The site on this bacterial ferritin-like diiron domain-containing protein poses a problem of mixed chemistry. Leucine, isoleucine and proline lie among lysine, arginine and glutamate, across several helices and their adjoining loops. A binder has to cover the nonpolar surface while accommodating the polar groups around it. All structures and binding outcomes here are computational estimates, and none has been measured.

Target sequence: MKRKGAQIVDIKIDELIRDLNSALAAEALAAYRYKLLSKMASGINSEPIAKIFEEMSDHEWKHVSSFMERILQLEGTPITNTSDWPKYSYSTYKEPPKDPSDLEKMIRDSIEDERAAIEFYNNLYKKTQHTDPVTALMVQEILADEVEDEDKLLRLLGE

Starting design, a 65-residue minibinder: GRRRLTVNERLAVLAGFIRLAAATGPEYFTEERFRAILEARGIDPEDFDSLYEFAERNFFPRKPQ

Predicted structure:
């Protein structure tokens, strides 16, 4: 290990890299899914949720970049084959609703995905808060984004 | 008791905010004008406040700095 920034990490690096790749895969699938929802959402009232899904897709893609950079800093390899994303992801990809005008189902399914992300990042924060403060800081920022996204989707439902 | 908006009604209001802001510009349709229209249709003022704040944060042009 050549990097001082990696040498100071007090957690099993191989396990950490597996968790970071699991997050990377889930974020990549989410970025694609939110982009797809933003284009598929249909009906006279779809524009507000299509705009929200587009923004969420952009945020998830930025998270993918952050995980790639951190894995490289830890002298690991980010997942190199996109066909491996479903295998490594901590969550299962959800198909969009068969009816693209069922906007409420799109929102509710997305809330489930945001909640899974919140749980995963809360656990990753707990693993890293005393052992890898650089990863812990990154995870805190990403967790805050996911909390904001859940809140935003709940506000669309009036909950 | 006040009437709770359905999800579809909430999305319809937000779509309306986006369309009206785009069609006429912010100087013609102010918050007070949108409020008057929706309150005349029976929308609870608290539902208006929450939906308008949501639209302002997510759909309206960014304010000058």
């Amino acid at each position: 290990m050549k990097r001082k920034g990696a040498q100071i990490v007090d957690i099993k690096i191989d396990e950490l890299i597996r968790d970071l790749n699991s997050a990377l895969a889930a974020e990549a699938l989410a970025a694609y899914r939110y982009k797809l929802l933003s284009k598929m959402a249909s009906g006279i009232n779809s524009e507000p949720i299509a705009k929200i899904f587009e923004e969420m897709s952009d945020h998830e893609w930025k998270h993918v970049s952050s995980f790639m950079e951190r894995i490289l800093q830890l002298e690991g390899t980010p997942i190199t084959n996109t066909s491996d994303w479903p295998k490594y992801s901590y969550s299962t990809y959800k198909e969009p609703p068969k009816d693209p005008s069922d906007l409420e189902k799109m929102i509710r399914d997305s809330i489930e995905d945001e909640r899974a992300a919140i749980e995963f990042y809360n656990n990753l924060y707990k693993k890293t808060q005393h052992t890898d403060p650089v990863t812990a800081l990154m995870v805190q920022e990403i967790l805050a984004d996911e909390v904001e996204d859940e809140d935003k989707l709940l506000r669309l439902l009036g909950e | 008791g006040r009437r709770r908006l359905t999800v579809n009604e909430r999305l319809a209001v937000l779509a309306g905010f986006i369309r009206l802001a785009a069609a006429t510009g912010p100087e013609y349709f102010t918050e007070e004008r949108f409020r008057a229209i929706l309150e005349a249709r029976g929308i609870d003022p608290e539902d208006f406040d929450s939906l308008y704040e949501f639209a302002e944060r997510n759909f309206f042009p960014r304010k000058p700095q």

The binder meets the target with its first and third helices. Each variant is built on the current lead, the best design so far, and compared with it. Residues belong to the binder unless identified as the target's.

## Variant 1

The mutations are L to F at position 11, D to Q at position 47 and K to R at position 63. L11, in the first helix, rests against target L103, while the other two make no lasting contact.

The predicted change in binding is an increase, and this variant becomes the current lead. F11 keeps target L103 and reaches target I49 and I107, although F54 loses target I52. The larger ring plausibly fills a hydrophobic recess, but this variant alone cannot separate the three mutations.

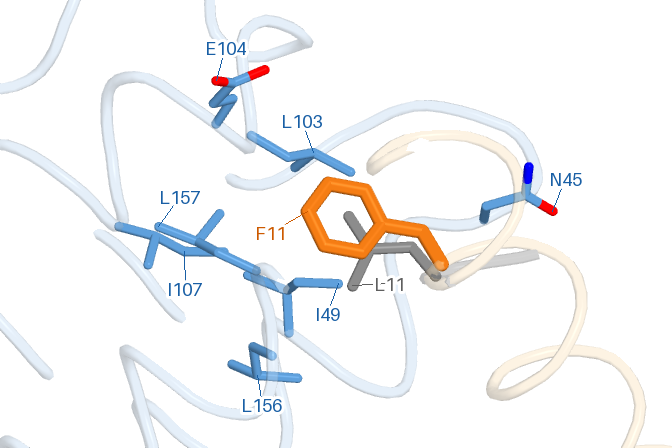
L to F at position 11 near target I49, L103 and I107, with the old side chain gray, the new one orange and target residues blue. In every panel, a dashed line is a polar contact in that particular model; a bond that most other predictions lack is treated as absent in the text.

## Variant 2

The mutation is R to Q at position 10. R10, in the first helix, hydrogen-bonds to the backbone of target R155 and L156 and lies against target L157 and G158.

For this variant, the interface is predicted to bind far worse, with no reliable docked arrangement. Arginine probably caps the carbonyls exposed where the target's last helix ends, a job for which glutamine has less reach and no charge.

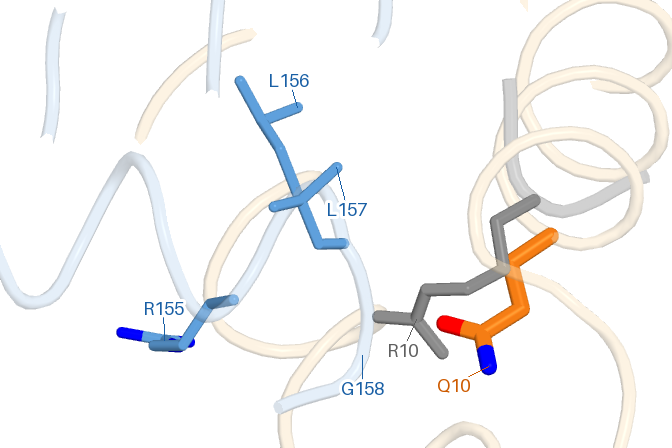
R to Q at position 10, overlaid on the lead's pose beside target R155, L156, L157 and G158.

## Variant 3

The mutation is R to W at position 19. R19, further along the first helix, hydrogen-bonds to the backbone of target I44, in a loop.

As a result, much of the predicted affinity is lost, and the binder's placement becomes uncertain. A rigid indole seems a poor substitute for a flexible, charged hydrogen-bond donor.

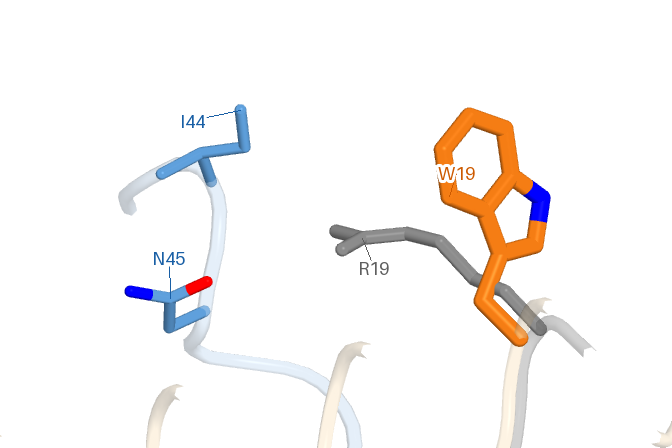
R to W at position 19, overlaid on the lead's pose near target I44 and N45.

## Variant 4

The mutation is I to M at position 18. I18, in the first helix, sits against target E47, P48 and K51.

The computed change in binding is a decrease. M18 touches the same residues, and R19 gains a salt bridge with target E47, so the contacts do not explain the loss. The more flexible methionine may cost more to hold in place.

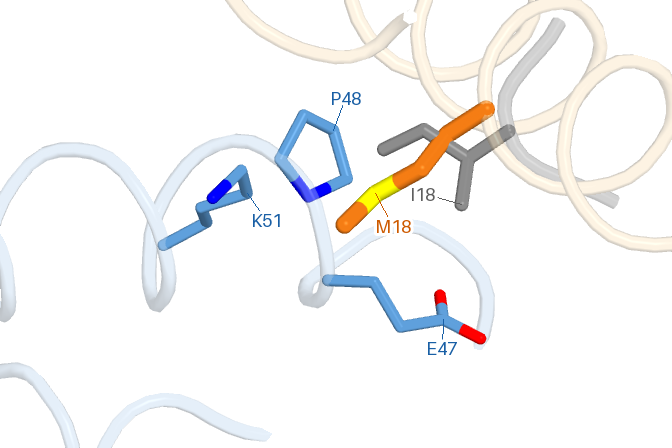
I to M at position 18, with target E47, P48 and K51.

## Variant 5

This variant combines F to L at position 11, I to E at position 18 and I to L at position 43. F11 contacts target I49, L103 and I107, I18 contacts target E47, P48 and K51, and I43 is in a loop with no regular partner.

The interface is expected to bind far worse, and no dependable complex emerges. A carboxylate against target P48 and near target E47 could be costly, as could losing the ring, but their shares are unknown.

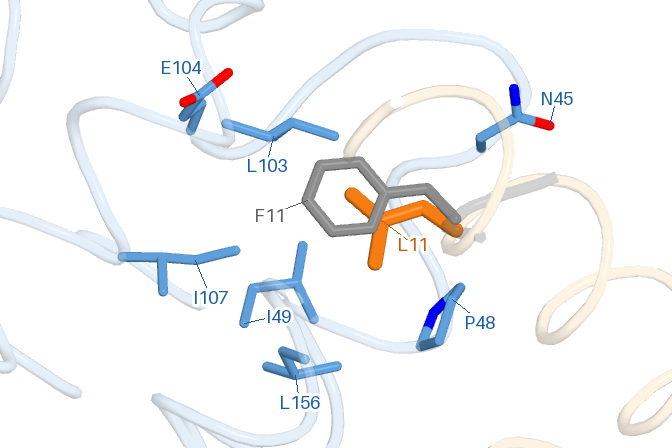
F to L at position 11, among target I49, L103, I107 and L156.

## Variant 6

The mutation is R to F at position 19, the residue hydrogen-bonded to the backbone of target I44.

With this mutation, predicted affinity falls sharply and the docking is unresolved. Phenylalanine has no side-chain donor. Together with the tryptophan result, this suggests that aromatic bulk cannot replace arginine's polar interactions with the loop.

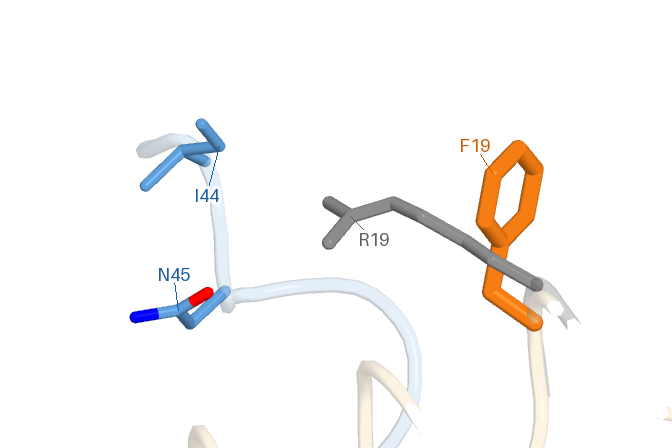
R to F at position 19, overlaid on the lead's pose near target I44 and N45.

## Variant 7

The mutations are T to R at position 24, in the first helix, and L to A at position 38, in the second. Neither original residue consistently touches the target.

The modelled change in binding is an increase, and both mutations join the current lead. The new residues also stay off the target. F54 regains target I52, while E53 loses a salt bridge with target R155. A small shift in how the helices sit is possible, but no direct contact explains the gain.

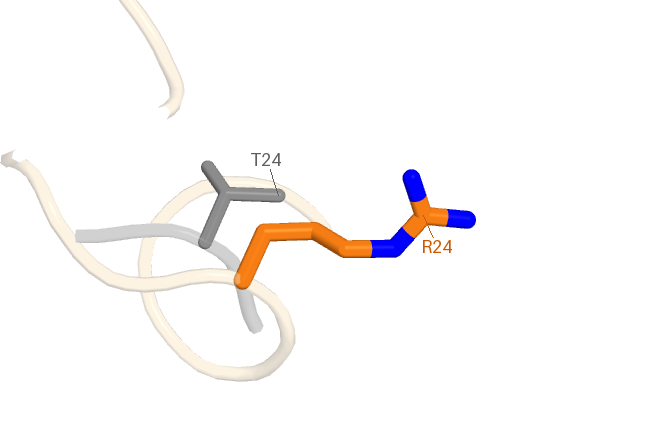
T to R at position 24, with no target residue close enough to draw.

## Variant 8

The mutations are R to V at position 10 and A to Q at position 12. R10 bonds to the backbone of target R155 and L156, and A12 just grazes target N45.

This variant is predicted to bind far worse and has no trustworthy placement. Valine's side chain cannot hydrogen-bond, which fits the earlier loss at position 10, though Q12 may contribute.

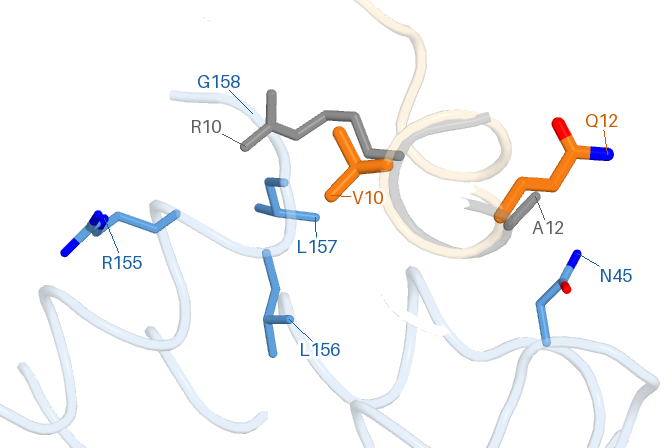
R to V at position 10 and A to Q at position 12, with target N45 and R155 through G158.

## Variant 9

The mutations are N to G at position 8 and F to M at position 54. N8 brushes target N45, while F54, in the third helix, lies against target I52, K152, R155 and L156.

As a result, computed affinity is lost. G8 still skims target N45 and N58 adds packing against target K152, but M54 misses target I52 while keeping its other partners. Methionine may cover this patch less fully than a ring, and glycine may also loosen the first helix.

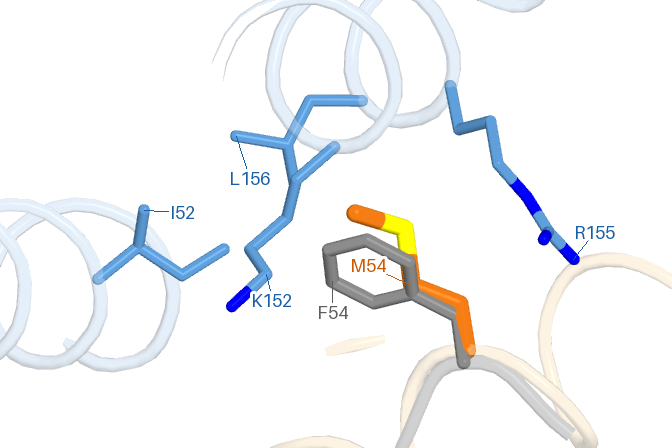
F to M at position 54, with target I52, K152, R155 and L156.

## Variant 10

This variant has V to T at position 7, R to Q at position 10 and F to H at position 54. V7 touches target E104 and L157, R10 bonds to the target's helix end, and F54 covers the patch around target I52 and L156.

The predicted change in binding is a large decrease, without a credible bound structure. Q10 causes such a loss by itself, so little can be concluded about the more polar T7 and H54.

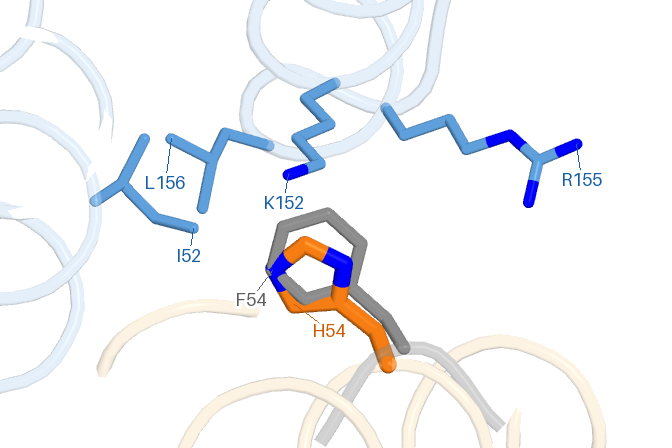
F to H at position 54, overlaid on the lead's pose with target I52, K152, R155 and L156.

## Variant 11

The mutations are L to D at position 14 and F to W at position 54. L14, in the first helix, rests on target P48, and F54 meets target I52, K152, R155 and L156.

The modelled interface binds far worse, and the binder finds no clear seat. Aspartate would put a charge against a nonpolar proline ring, and tryptophan may crowd its patch. Either could be responsible.

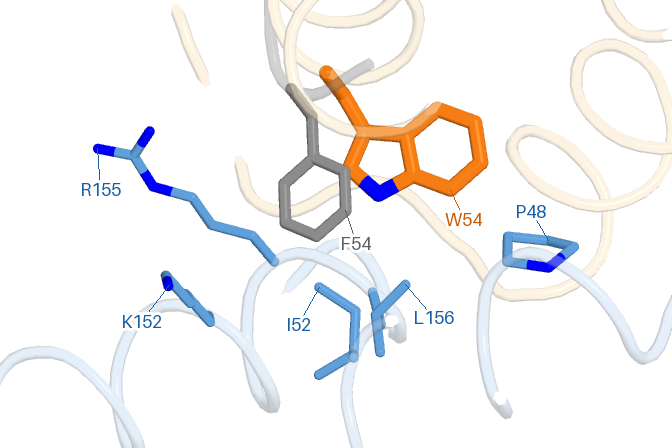
F to W at position 54, overlaid on the lead's pose with target P48, I52, K152, R155 and L156.

## Variant 12

The mutations are R to M at position 10, A to P at position 15 and F to L at position 59. R10 bonds to the target's helix end, A15 sits against target N45 and P48, and F59, in the third helix, covers target P48, K51 and I52.

Together they cost much of the expected affinity and leave the complex poorly defined. Methionine lacks arginine's donors, proline tends to disrupt a helix, and leucine offers less surface than phenylalanine, so several causes are plausible.

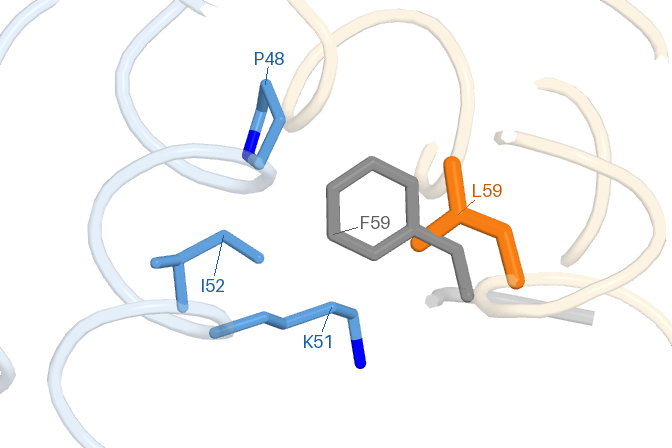
F to L at position 59, overlaid on the lead's pose with target P48, K51 and I52.

## Variant 13

The mutations are N to R at position 8, R to K at position 57 and F to I at position 59. N8 grazes target N45. R57, in the third helix, forms a salt bridge with target E148 near the like-charged target R155. F59 covers target P48, K51 and I52.

The computed change in binding is a decrease. R8 has no stable partner, and K57 only brushes target E148. I59 keeps the ring's partners and adds a backbone hydrogen bond with target K51.

The first helix also changes its contacts. R19 trades the backbone of target I44 for target N45 and E47, R10 loses target L157, and I18 loses target K51, while in the third helix N58 gains packing on target K152. This rearrangement or the lost salt bridge at position 57 may account for the decline.

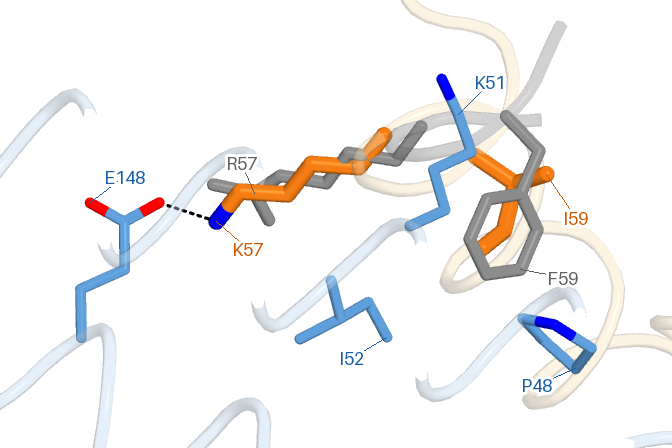
F to I at position 59 and R to K at position 57, with target P48, K51, I52 and E148.

## Variant 14

This variant has F to K at position 11, A to K at position 15 and R to K at position 19. F11 nestles among target I49, L103, I107 and L156, A15 touches target N45 and P48, and R19 bonds to the backbone of target I44.

It is predicted to bind far worse, with no convincing docked structure. Burying a charge at position 11 and crowding position 15 are both likely penalties. Whether lysine alone could serve at position 19 remains open.

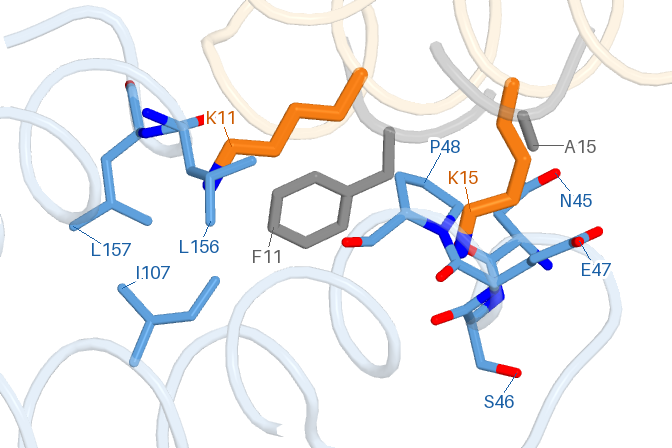
F to K at position 11 and A to K at position 15, overlaid on the lead's pose near target N45, P48, I107 and L156.

## Variant 15

The mutation is F to I at position 34. F34 is in the second helix and has no persistent contact with the target.

As a result, predicted affinity is gained, and this variant becomes the current lead. I34 also stays away from the target, but R4, in a loop, gains a hydrogen bond to the backbone of target G158. The effect appears indirect, perhaps through repacking within the binder.

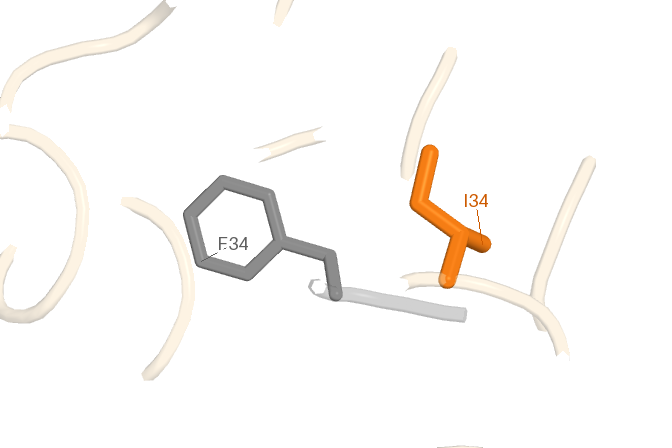
F to I at position 34, with no target residue near enough to show.

## Variant 16

The mutations are R to G at position 10, N to S at position 58 and F to M at position 59. R10 bonds to the target's helix end, N58 touches target I52 and hydrogen-bonds to target K152, and F59 covers target P48, K51 and I52.

The modelled change in binding is a large decrease, and the binding mode is uncertain. Removing the R10 side chain may be enough to explain this, which obscures the effects of S58 and M59.

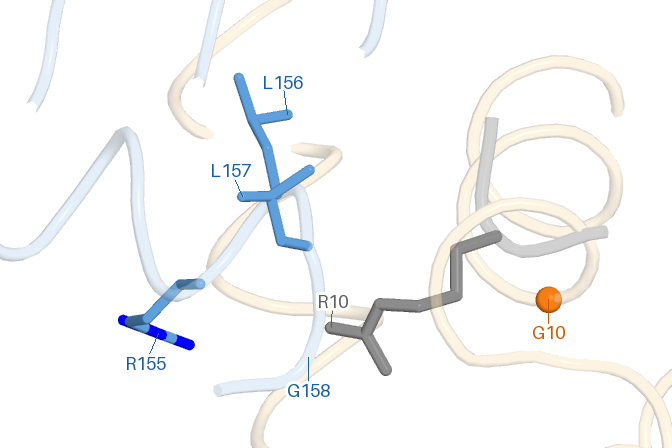
R to G at position 10, overlaid on the lead's pose beside target R155 through G158.

## Variant 17

The mutation is A to E at position 15, where the small methyl group meets target N45 and P48.

For this variant, the interface is expected to bind worse. E15 keeps those contacts and hydrogen-bonds to the backbone of target S46 and E47, but brings its charge close to that of target E47. R19 leaves the backbone of target I44 and forms a salt bridge with target E47. Repulsion and the displaced arginine probably outweigh the added bonds.

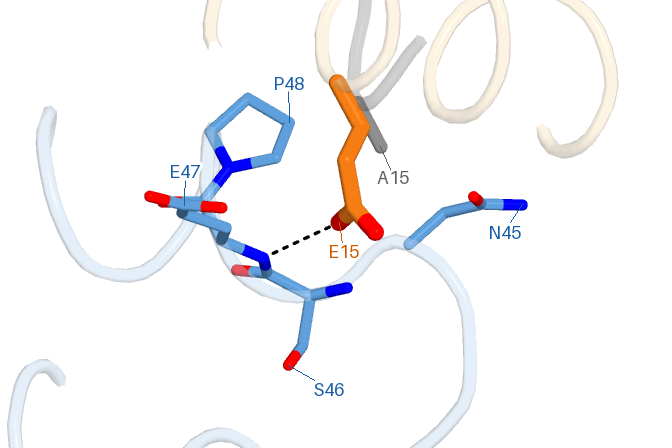
A to E at position 15, with target N45, S46, E47 and P48.

## Variant 18

The mutations are A to H at position 12 and F to Q at position 59. A12 makes only glancing contact with target N45, and F59 covers target P48, K51 and I52.

With this pair, predicted affinity drops steeply. H12 presses against target N45. Q59 touches target P48 and hydrogen-bonds to its backbone but gives up target K51 and I52, and N58 also loses target I52. Reduced nonpolar coverage is a likely cause, although H12 is not tested separately.

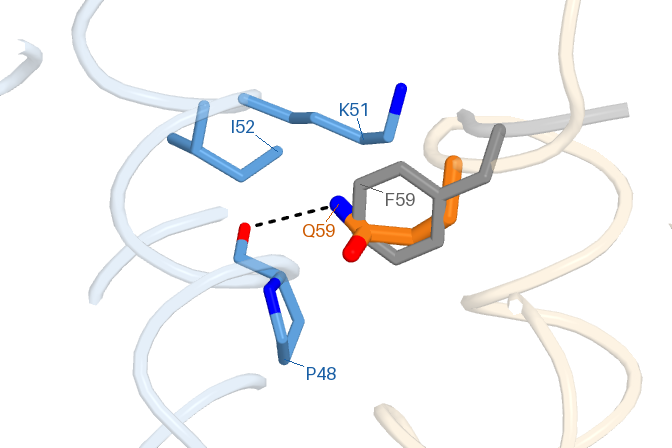
F to Q at position 59, with target P48, K51 and I52.

## Variant 19

The mutation is F to L at position 11, which restores the starting residue. F11 contacts target I49, L103, I107 and L156.

The predicted change in binding is a decrease. L11 retains only target L103, and R10 loses its contact with target L157. This isolates the benefit of phenylalanine, which probably comes from filling the recess more completely.

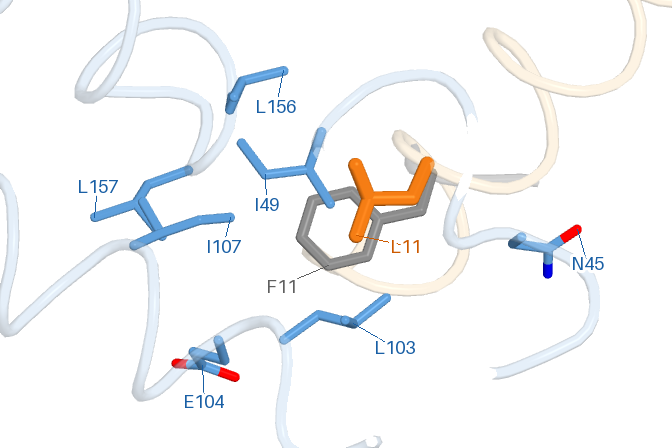
F to L at position 11, with target I49, L103, I107, L156 and L157.

## The resulting design

The best design overall is variant 15, which carries F11, R24, I34, A38, Q47 and R63. It is predicted to bind far better than the starting design, with a confidently modelled interface.

Final sequence: GRRRLTVNERFAVLAGFIRLAAARGPEYFTEERIRAIAEARGIDPEQFDSLYEFAERNFFPRRPQ

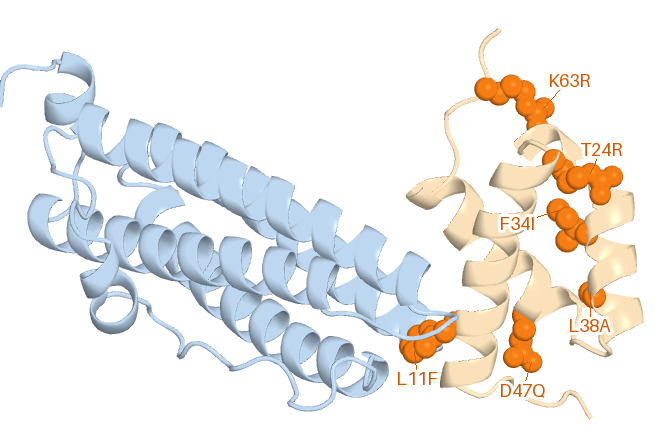
The whole final complex, with the target pale blue, the binder pale orange and side chains that differ from the start as orange spheres.

## What this target wants

The predictions favor a nonpolar centre flanked by arginines that reach the target's backbone. The best-supported choices are R10 at the helix end formed by target R155 and L156, R19 at the loop around target I44, and F11 among target I49, L103, I107 and L156.

Around target P48, they favor a small residue at position 15 and isoleucine over methionine at position 18. L14, F54 and F59 are worth keeping as hydrophobic cover for target P48, I52 and L156, as are V7 against target L157 and N58 for its bond to target K152, though all five are changed only alongside other mutations. Positions away from the interface, such as 34, can also improve predicted binding.

The models argue against shortening or neutralizing R10, putting aromatics at position 19, placing an acid beside target E47, and introducing charged or polar groups into the hydrophobic patches. In these predictions, an added hydrogen bond or salt bridge is no assurance of tighter binding.